# Reading the interface between a minibinder and an XdhC family protein

The target is an XdhC family protein from Microvirga, possibly a single domain of it: MAVVGDPRVRTTGWHDDAIVSWHAPPLGLMILGEGAEAMMLAQLGRAFGANITVLSPNGQTLAYADGLGLCNLPLTTPSAVTEFVADPWSAAIFLFHDHAWDPLLMERVPSQPAFFIDAMGSRRTHAARLDTLRSRGVRQEALERIVSPLGLIPSAREPATLALSALSQVVDAYSGVTTS

The starting design is a 94-residue minibinder: RYPQPYLTLARKLGDGEIPVSIPLTPGDDEIEATVSLADDDEDDLEDLYDWVVKVLKRYFEKQGYTVVSIRAWRDDDDDDDDYRLDAKIIFRRR

This is the structural model for those sequences.
Amino acid sequence: MAVVGDPRVRTTGWHDDAIVSWHAPPLGLMILGEGAEAMMLAQLGRAFGANITVLSPNGQTLAYADGLGLCNLPLTTPSAVTEFVADPWSAAIFLFHDHAWDPLLMERVPSQPAFFIDAMGSRRTHAARLDTLRSRGVRQEALERIVSPLGLIPSAREPATLALSALSQVVDAYSGVTTS
Amino acid sequence: RYPQPYLTLARKLGDGEIPVSIPLTPGDDEIEATVSLADDDEDDLEDLYDWVVKVLKRYFEKQGYTVVSIRAWRDDDDDDDDYRLDAKIIFRRR
């Protein structure tokens, strides 16, 4: 099934006596992570007007999301991620400093129809994460859904810059889904 | 149920008219359009339906689709002052 639909039908224009306008759903943003990067991406995503859900094992991160009025889900175990179902208009962004969480969550998230999946980490970290997922039996097609590196700005280290870089990458990908 | 894309159809000369909203359910090589219309005049309802179908056909055909199914039905509820027409139209990529 086409996750994001056919780009040929996503046009607005005149057709004789009618104007036909295409309307995409709002961008969804599934933030899996903790700490400053996750909090900054949640804040920027909210200001952008995205539908935000923050999934985290960290109570401070969850409290921050709650204080912004955002949907949030505690990750007491990796399987808790299955309580949230992403849609084709949502991106999943992994922002864990402790990369031990990545493989445990990533074996469960690529089966969801999210239009974009990306993760923070070096190329070496990404290669290691793919090896781990492969050893857990994740199929090559699902592995290929995980984009790396995160963000349009190379080597962003400061949390606000990384979050802006990541949001920009997501919005660029979403524009390809919703326009043309 | 998660949100879906939709079209709005507005007449070029329909000053002040409410656009018709057409939810879309994309599939692999098909798109299903959901039509839900109401009017207190049966002839006006039929004219609106004919217009909606015509506009949707032209819109999708210009983009390489053809109509493969139209299923339409009426609600016969005598307690409602409005006539109602629902339809599901399936377009398939040529």

The site centres on an exposed target strand, A18 to H23. The binder's first strand pairs with it through backbone hydrogen bonds, while binder L7 and L9 rest against target V20. On one side, the binder's N-terminal loop meets target P25, D87, P88 and W89. On the other, its helix covers target residues including R8, V9, H15 and D16.

Every structure and every effect on binding described here comes from computation, with nothing measured. Each step makes a substitution in the template, meaning the best design up to that point.

## 1. Q63Y

Q63Y, in the binder's helix, is predicted to be neutral. Glutamine lies against target R8 and V9 and hydrogen-bonds to T11 and the V9 backbone. Tyrosine keeps all of this except the backbone bond and also reaches target H15, while binder I31 loses touch with V9. The gains and losses may cancel, and the template is unchanged.

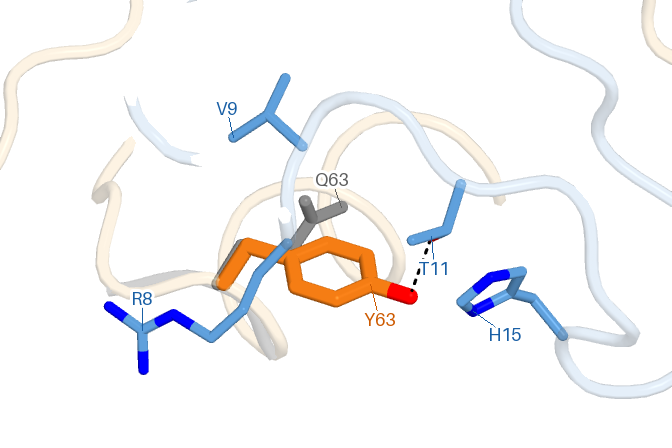
Q63Y beside target R8, V9, T11 and H15, with the old binder laid onto the new pose, the old side chain gray, the new one orange and target residues blue. These views use one predicted model apiece and draw its polar contacts as dashes; some don't hold up in repeat predictions, and the text doesn't count them.

## 2. Y6V

In the binder's first strand, Y6V is expected to help, and it enters the template. Both residues make a backbone hydrogen bond with target H23, but only tyrosine leans on that histidine. Elsewhere, binder P3 gains contact with target D87 and binder P26 with target V4, while binder Q63 leaves target V9. Valine favors strand geometry, so it may support the pairing better than the ring does.

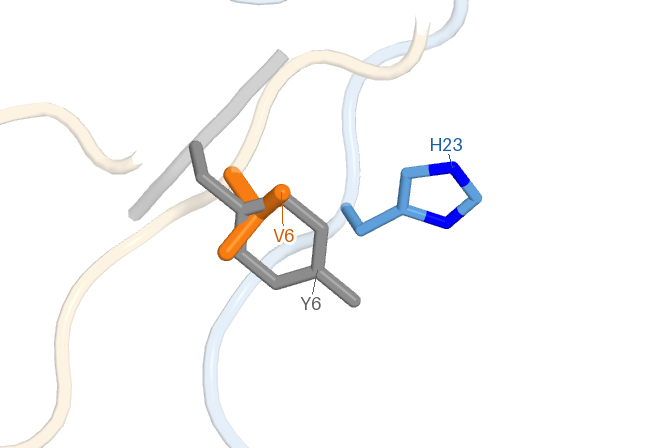
Y6V next to target H23.

## 3. A10I

A10I, further along that strand, is predicted to be strongly deleterious and is discarded. Alanine pairs its backbone with target I19, whereas the isoleucine variant has no reliable bound arrangement. With no new contacts to inspect, we can only suspect that a side chain branching so near the backbone fits poorly here.

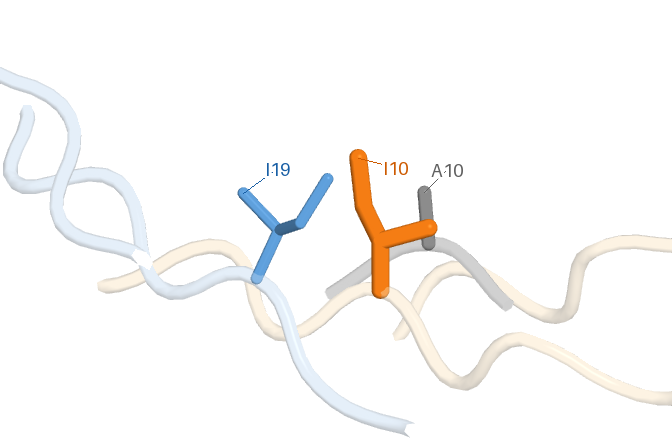
A10I with target I19.

## 4. P3R

P3R, in the N-terminal loop, is predicted to be beneficial and joins Y6V in the template. Proline touches target P25 and D87, and its backbone hydrogen-bonds to W89. Arginine keeps the P25 contact and that bond, lies along W89, and adds a salt bridge and a bond from its own backbone to D87. Its side chain also hydrogen-bonds to the backbones of target P26 and W89, and binder Y2 now reaches target P113. The likely advantage is the guanidinium group, which can meet a negative charge and donate several hydrogen bonds at once.

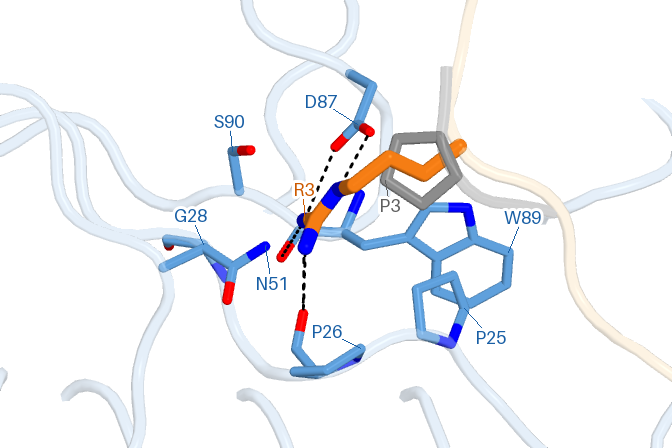
P3R among target P25, P26, G28, N51, D87, W89 and S90.

## 5. G27F

The loop substitution G27F is predicted to be harmless, but offers no gain and is left out. Glycine makes a backbone hydrogen bond with target V3, while phenylalanine finds no lasting partner. The salt bridge from binder R11 to target D17 also disappears. The contacts do not explain why these losses cost so little.

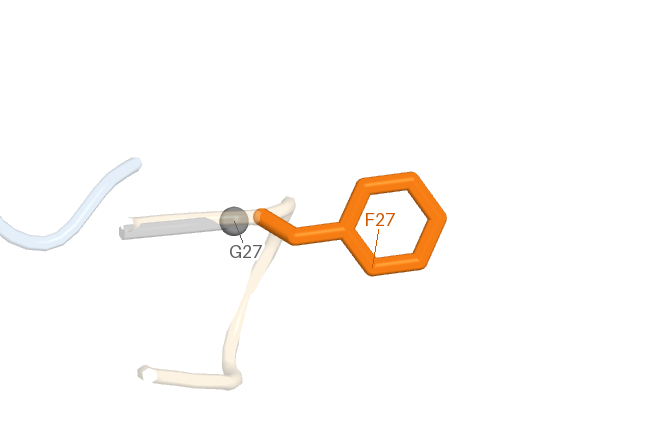
G27F, with no target residue near enough to be drawn.

## 6. T8I

No real change is expected from T8I in the first strand, so the template keeps threonine. Both residues pair with the backbone of target S21 and rest on H23. Isoleucine lacks the hydroxyl that hydrogen-bonds to H23, and binder I31 loses contact with target V3. The hydroxyl therefore seems dispensable when pairing and packing survive.

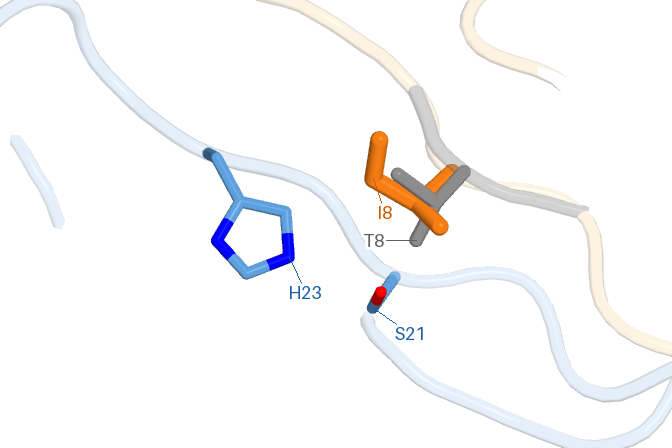
T8I beside target S21 and H23.

## 7. V55R

V55R, in the helix, is predicted to be neutral and is not adopted. Valine's contact with target A18 gives way to a salt bridge with D17. Binder F60 and K62 gain contacts with target V9 and H15 respectively, while binder R58 stops packing against target D16. An exposed salt bridge competes with water, which may be why this one brings no net benefit.

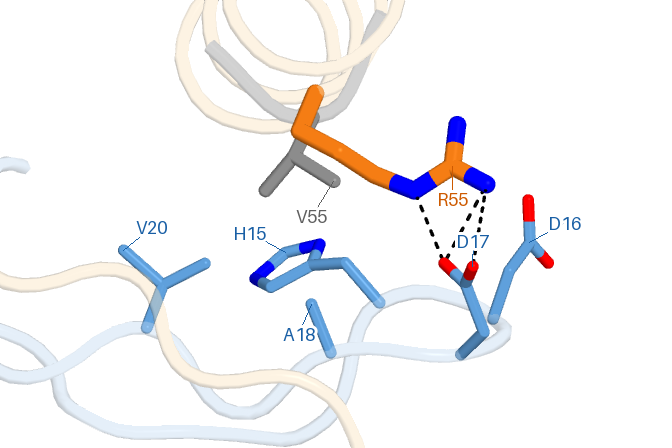
V55R near target H15, D16, D17, A18 and V20.

## 8. R3K

R3K is expected to hurt, and arginine stays. Lysine only grazes target P25, P26 and W89, with neither the D87 salt bridge nor arginine's hydrogen bonds. Binder Y2 also loses target P113, and binder P26 loses target V3. Positive charge alone appears insufficient, perhaps because lysine's compact amino group cannot span the same partners.

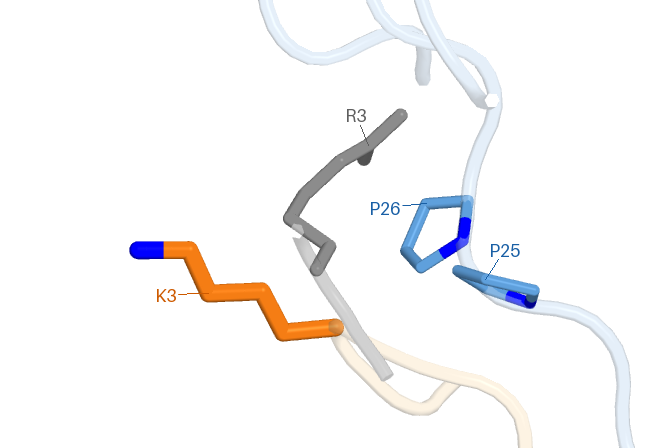
R3K with target P25 and P26, the old binder laid onto the new pose.

## 9. P5E

Just ahead of the first strand, P5E is predicted to be very harmful and is rejected. Proline nestles against target W22, P25 and W89, whereas the glutamate variant cannot be placed on the target with confidence. A flexible, charged side chain probably suits this nonpolar patch poorly, and the loop may also miss proline's rigidity.

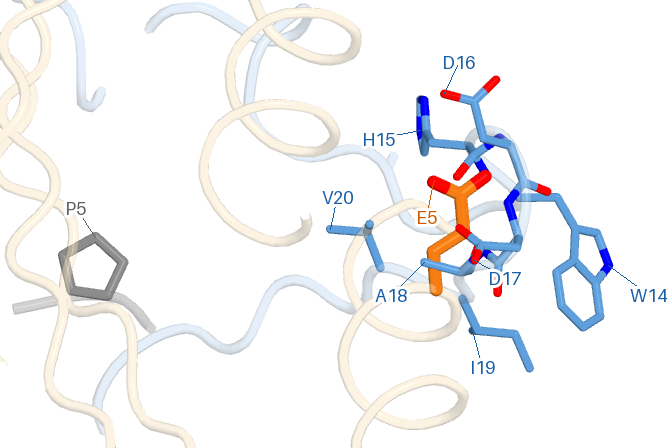
P5E, with the variant laid onto the earlier design's pose and target W14 through V20 drawn.

## 10. Q63A

Q63A is predicted to be helpful and joins Y6V/P3R in the template. Alanine still touches target R8 but gives up glutamine's hydrogen bonds to T11 and the V9 backbone. Meanwhile, binder Y59 and F60 gain packing against target V9. A small, helix-favoring residue may let these aromatic neighbours settle onto the target, an advantage that the bulky tyrosine of step 1 would not offer.

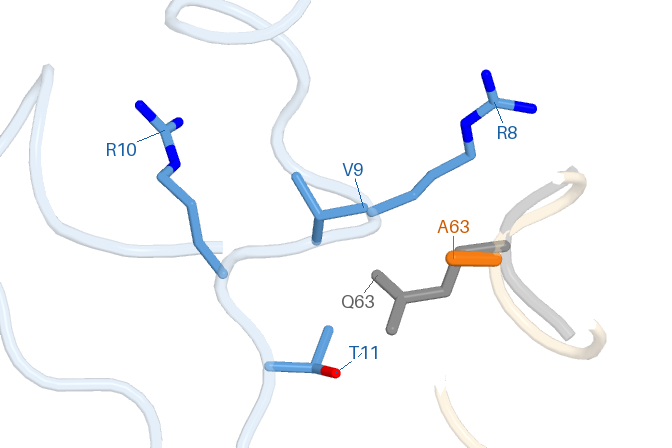
Q63A beside target R8, V9, R10 and T11.

## 11. R3Q

Back in the N-terminal loop, R3Q is predicted to be deleterious and is set aside. Glutamine still touches target P25, and its backbone hydrogen-bonds to D87 and W89. Missing are arginine's salt bridge with D87 and its bond to the target P26 backbone. A shorter, uncharged polar side chain apparently cannot replace them.

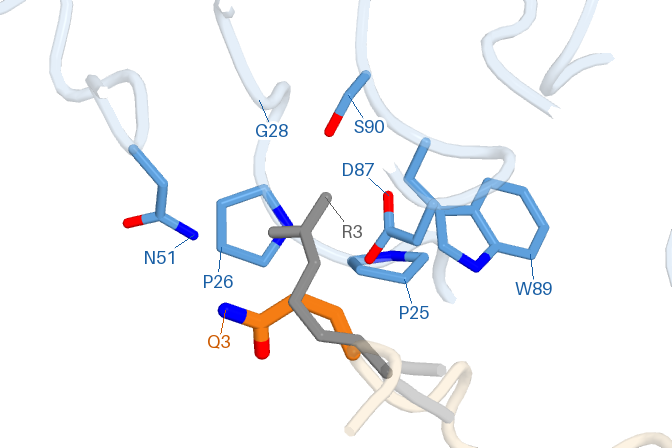
R3Q among target P25, P26, G28, N51, D87, W89 and S90.

## 12. R3I

R3I is expected to hurt badly, so the template again keeps arginine. Isoleucine merely brushes target P25 and W89 and makes none of arginine's polar contacts, a loss not offset by binder I31 gaining target V9. Together, the variants here suggest a need for arginine's combination of reach, charge and hydrogen bonding.

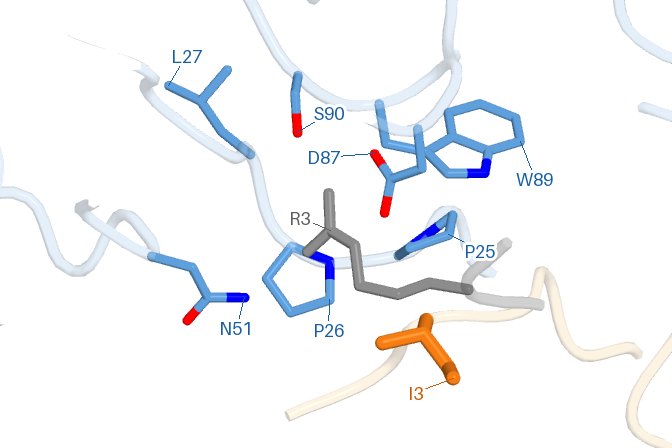
R3I among target P25, P26, L27, N51, D87, W89 and S90.

## 13. R11V

At the end of the first strand, R11V is predicted to be harmful and is dropped. Arginine forms a salt bridge with target D17, whereas valine hardly reaches D17 or A18. Binder W51 loses its hydrogen bond to D17 and its contact with A18, and binder T8 stops packing on target H23. New contacts, from binder W51 and V55 to D17 and from binder L7 to target V9, do not compensate. Since the bridge vanishes harmlessly in step 5, the wider rearrangement may share the blame.

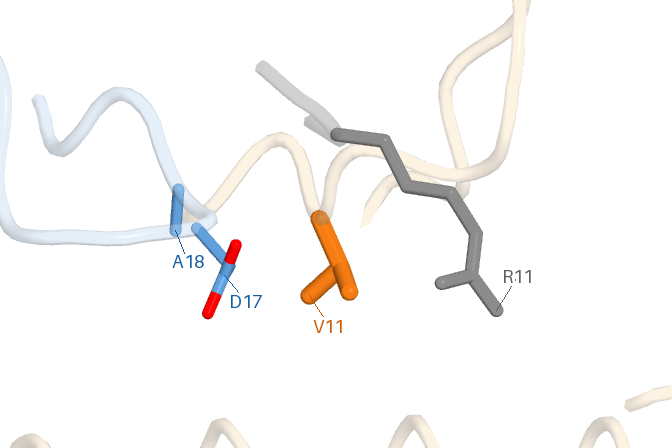
R11V with target D17 and A18, the old binder laid onto the new pose.

## 14. A10K

A10K is predicted to be harmless, though no improvement, and alanine remains. Lysine preserves the backbone hydrogen bond with target I19 and adds no contact. Its tolerance suggests that the trouble with isoleucine in step 3 is shape more than size, since a long, unbranched chain can bend away.

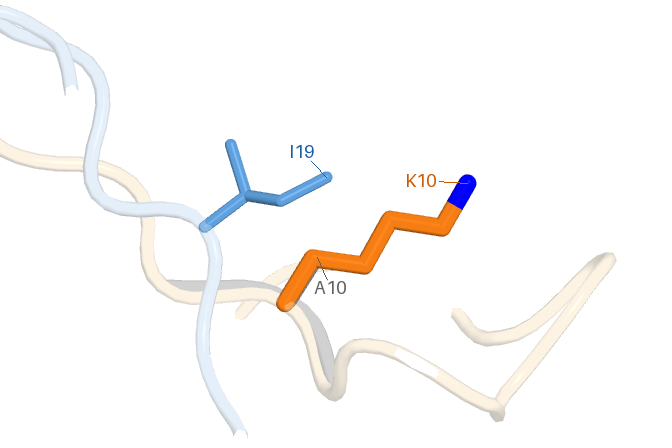
A10K with target I19.

## 15. Q4E

Q4E, in the N-terminal loop, is expected to hurt and is not kept. Glutamine and glutamate both make only glancing contact with target P25, so the contacts offer no explanation. One possibility is that negative charge is unwelcome so close to the pairing of binder R3 with target D87.

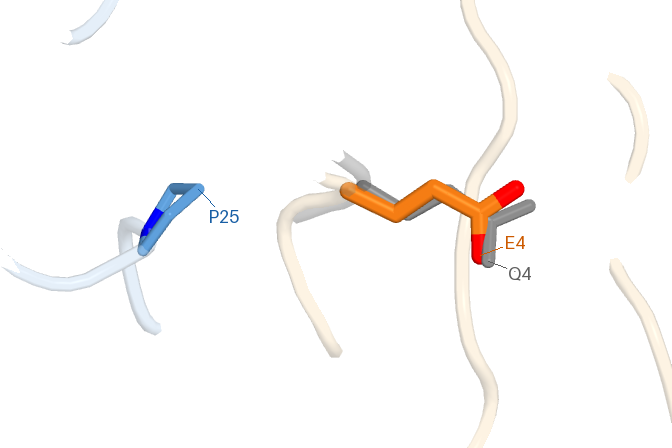
Q4E next to target P25.

## The resulting design

The best design overall carries P3R/Y6V/Q63A: RYRQPVLTLARKLGDGEIPVSIPLTPGDDEIEATVSLADDDEDDLEDLYDWVVKVLKRYFEKAGYTVVSIRAWRDDDDDDDDYRLDAKIIFRRR

It is predicted to bind far better than the starting design, and its interface is modelled with confidence.

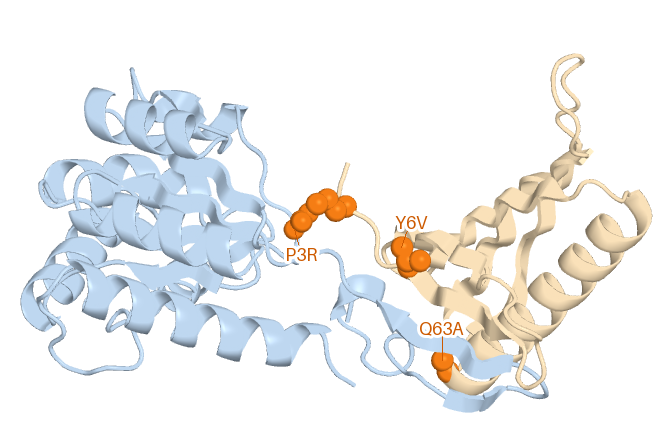
The whole final complex, with the target pale blue, the binder pale orange and the side chains that differ from the start as orange spheres.

## What this target wants from a binder

The predictions favor a binder strand paired with the target through positions 6, 8, 10 and 12. Valine is preferred to tyrosine at 6, threonine or isoleucine serves at 8, and alanine or lysine serves at 10. Arginine at 11 is favored beside target D17.

In the binder's N-terminal loop, the predictions favor arginine at 3, facing target D87, and proline at 5, against target W22, P25 and W89. In the helix they favor a small residue at 63, with binder Y59 and F60 covering target V9. Binder Y2, L7, L9, W51, R58, Y65 and R93 also carry modelled contacts, but no step tests them.

The substitutions predicted to cost most are isoleucine at binder position 3 or 10 and glutamate at 5. Lysine or glutamine at 3, glutamate at 4 and valine at 11 are also best avoided, while the larger side chains tried at 27, 55 and 63 bring no predicted gain.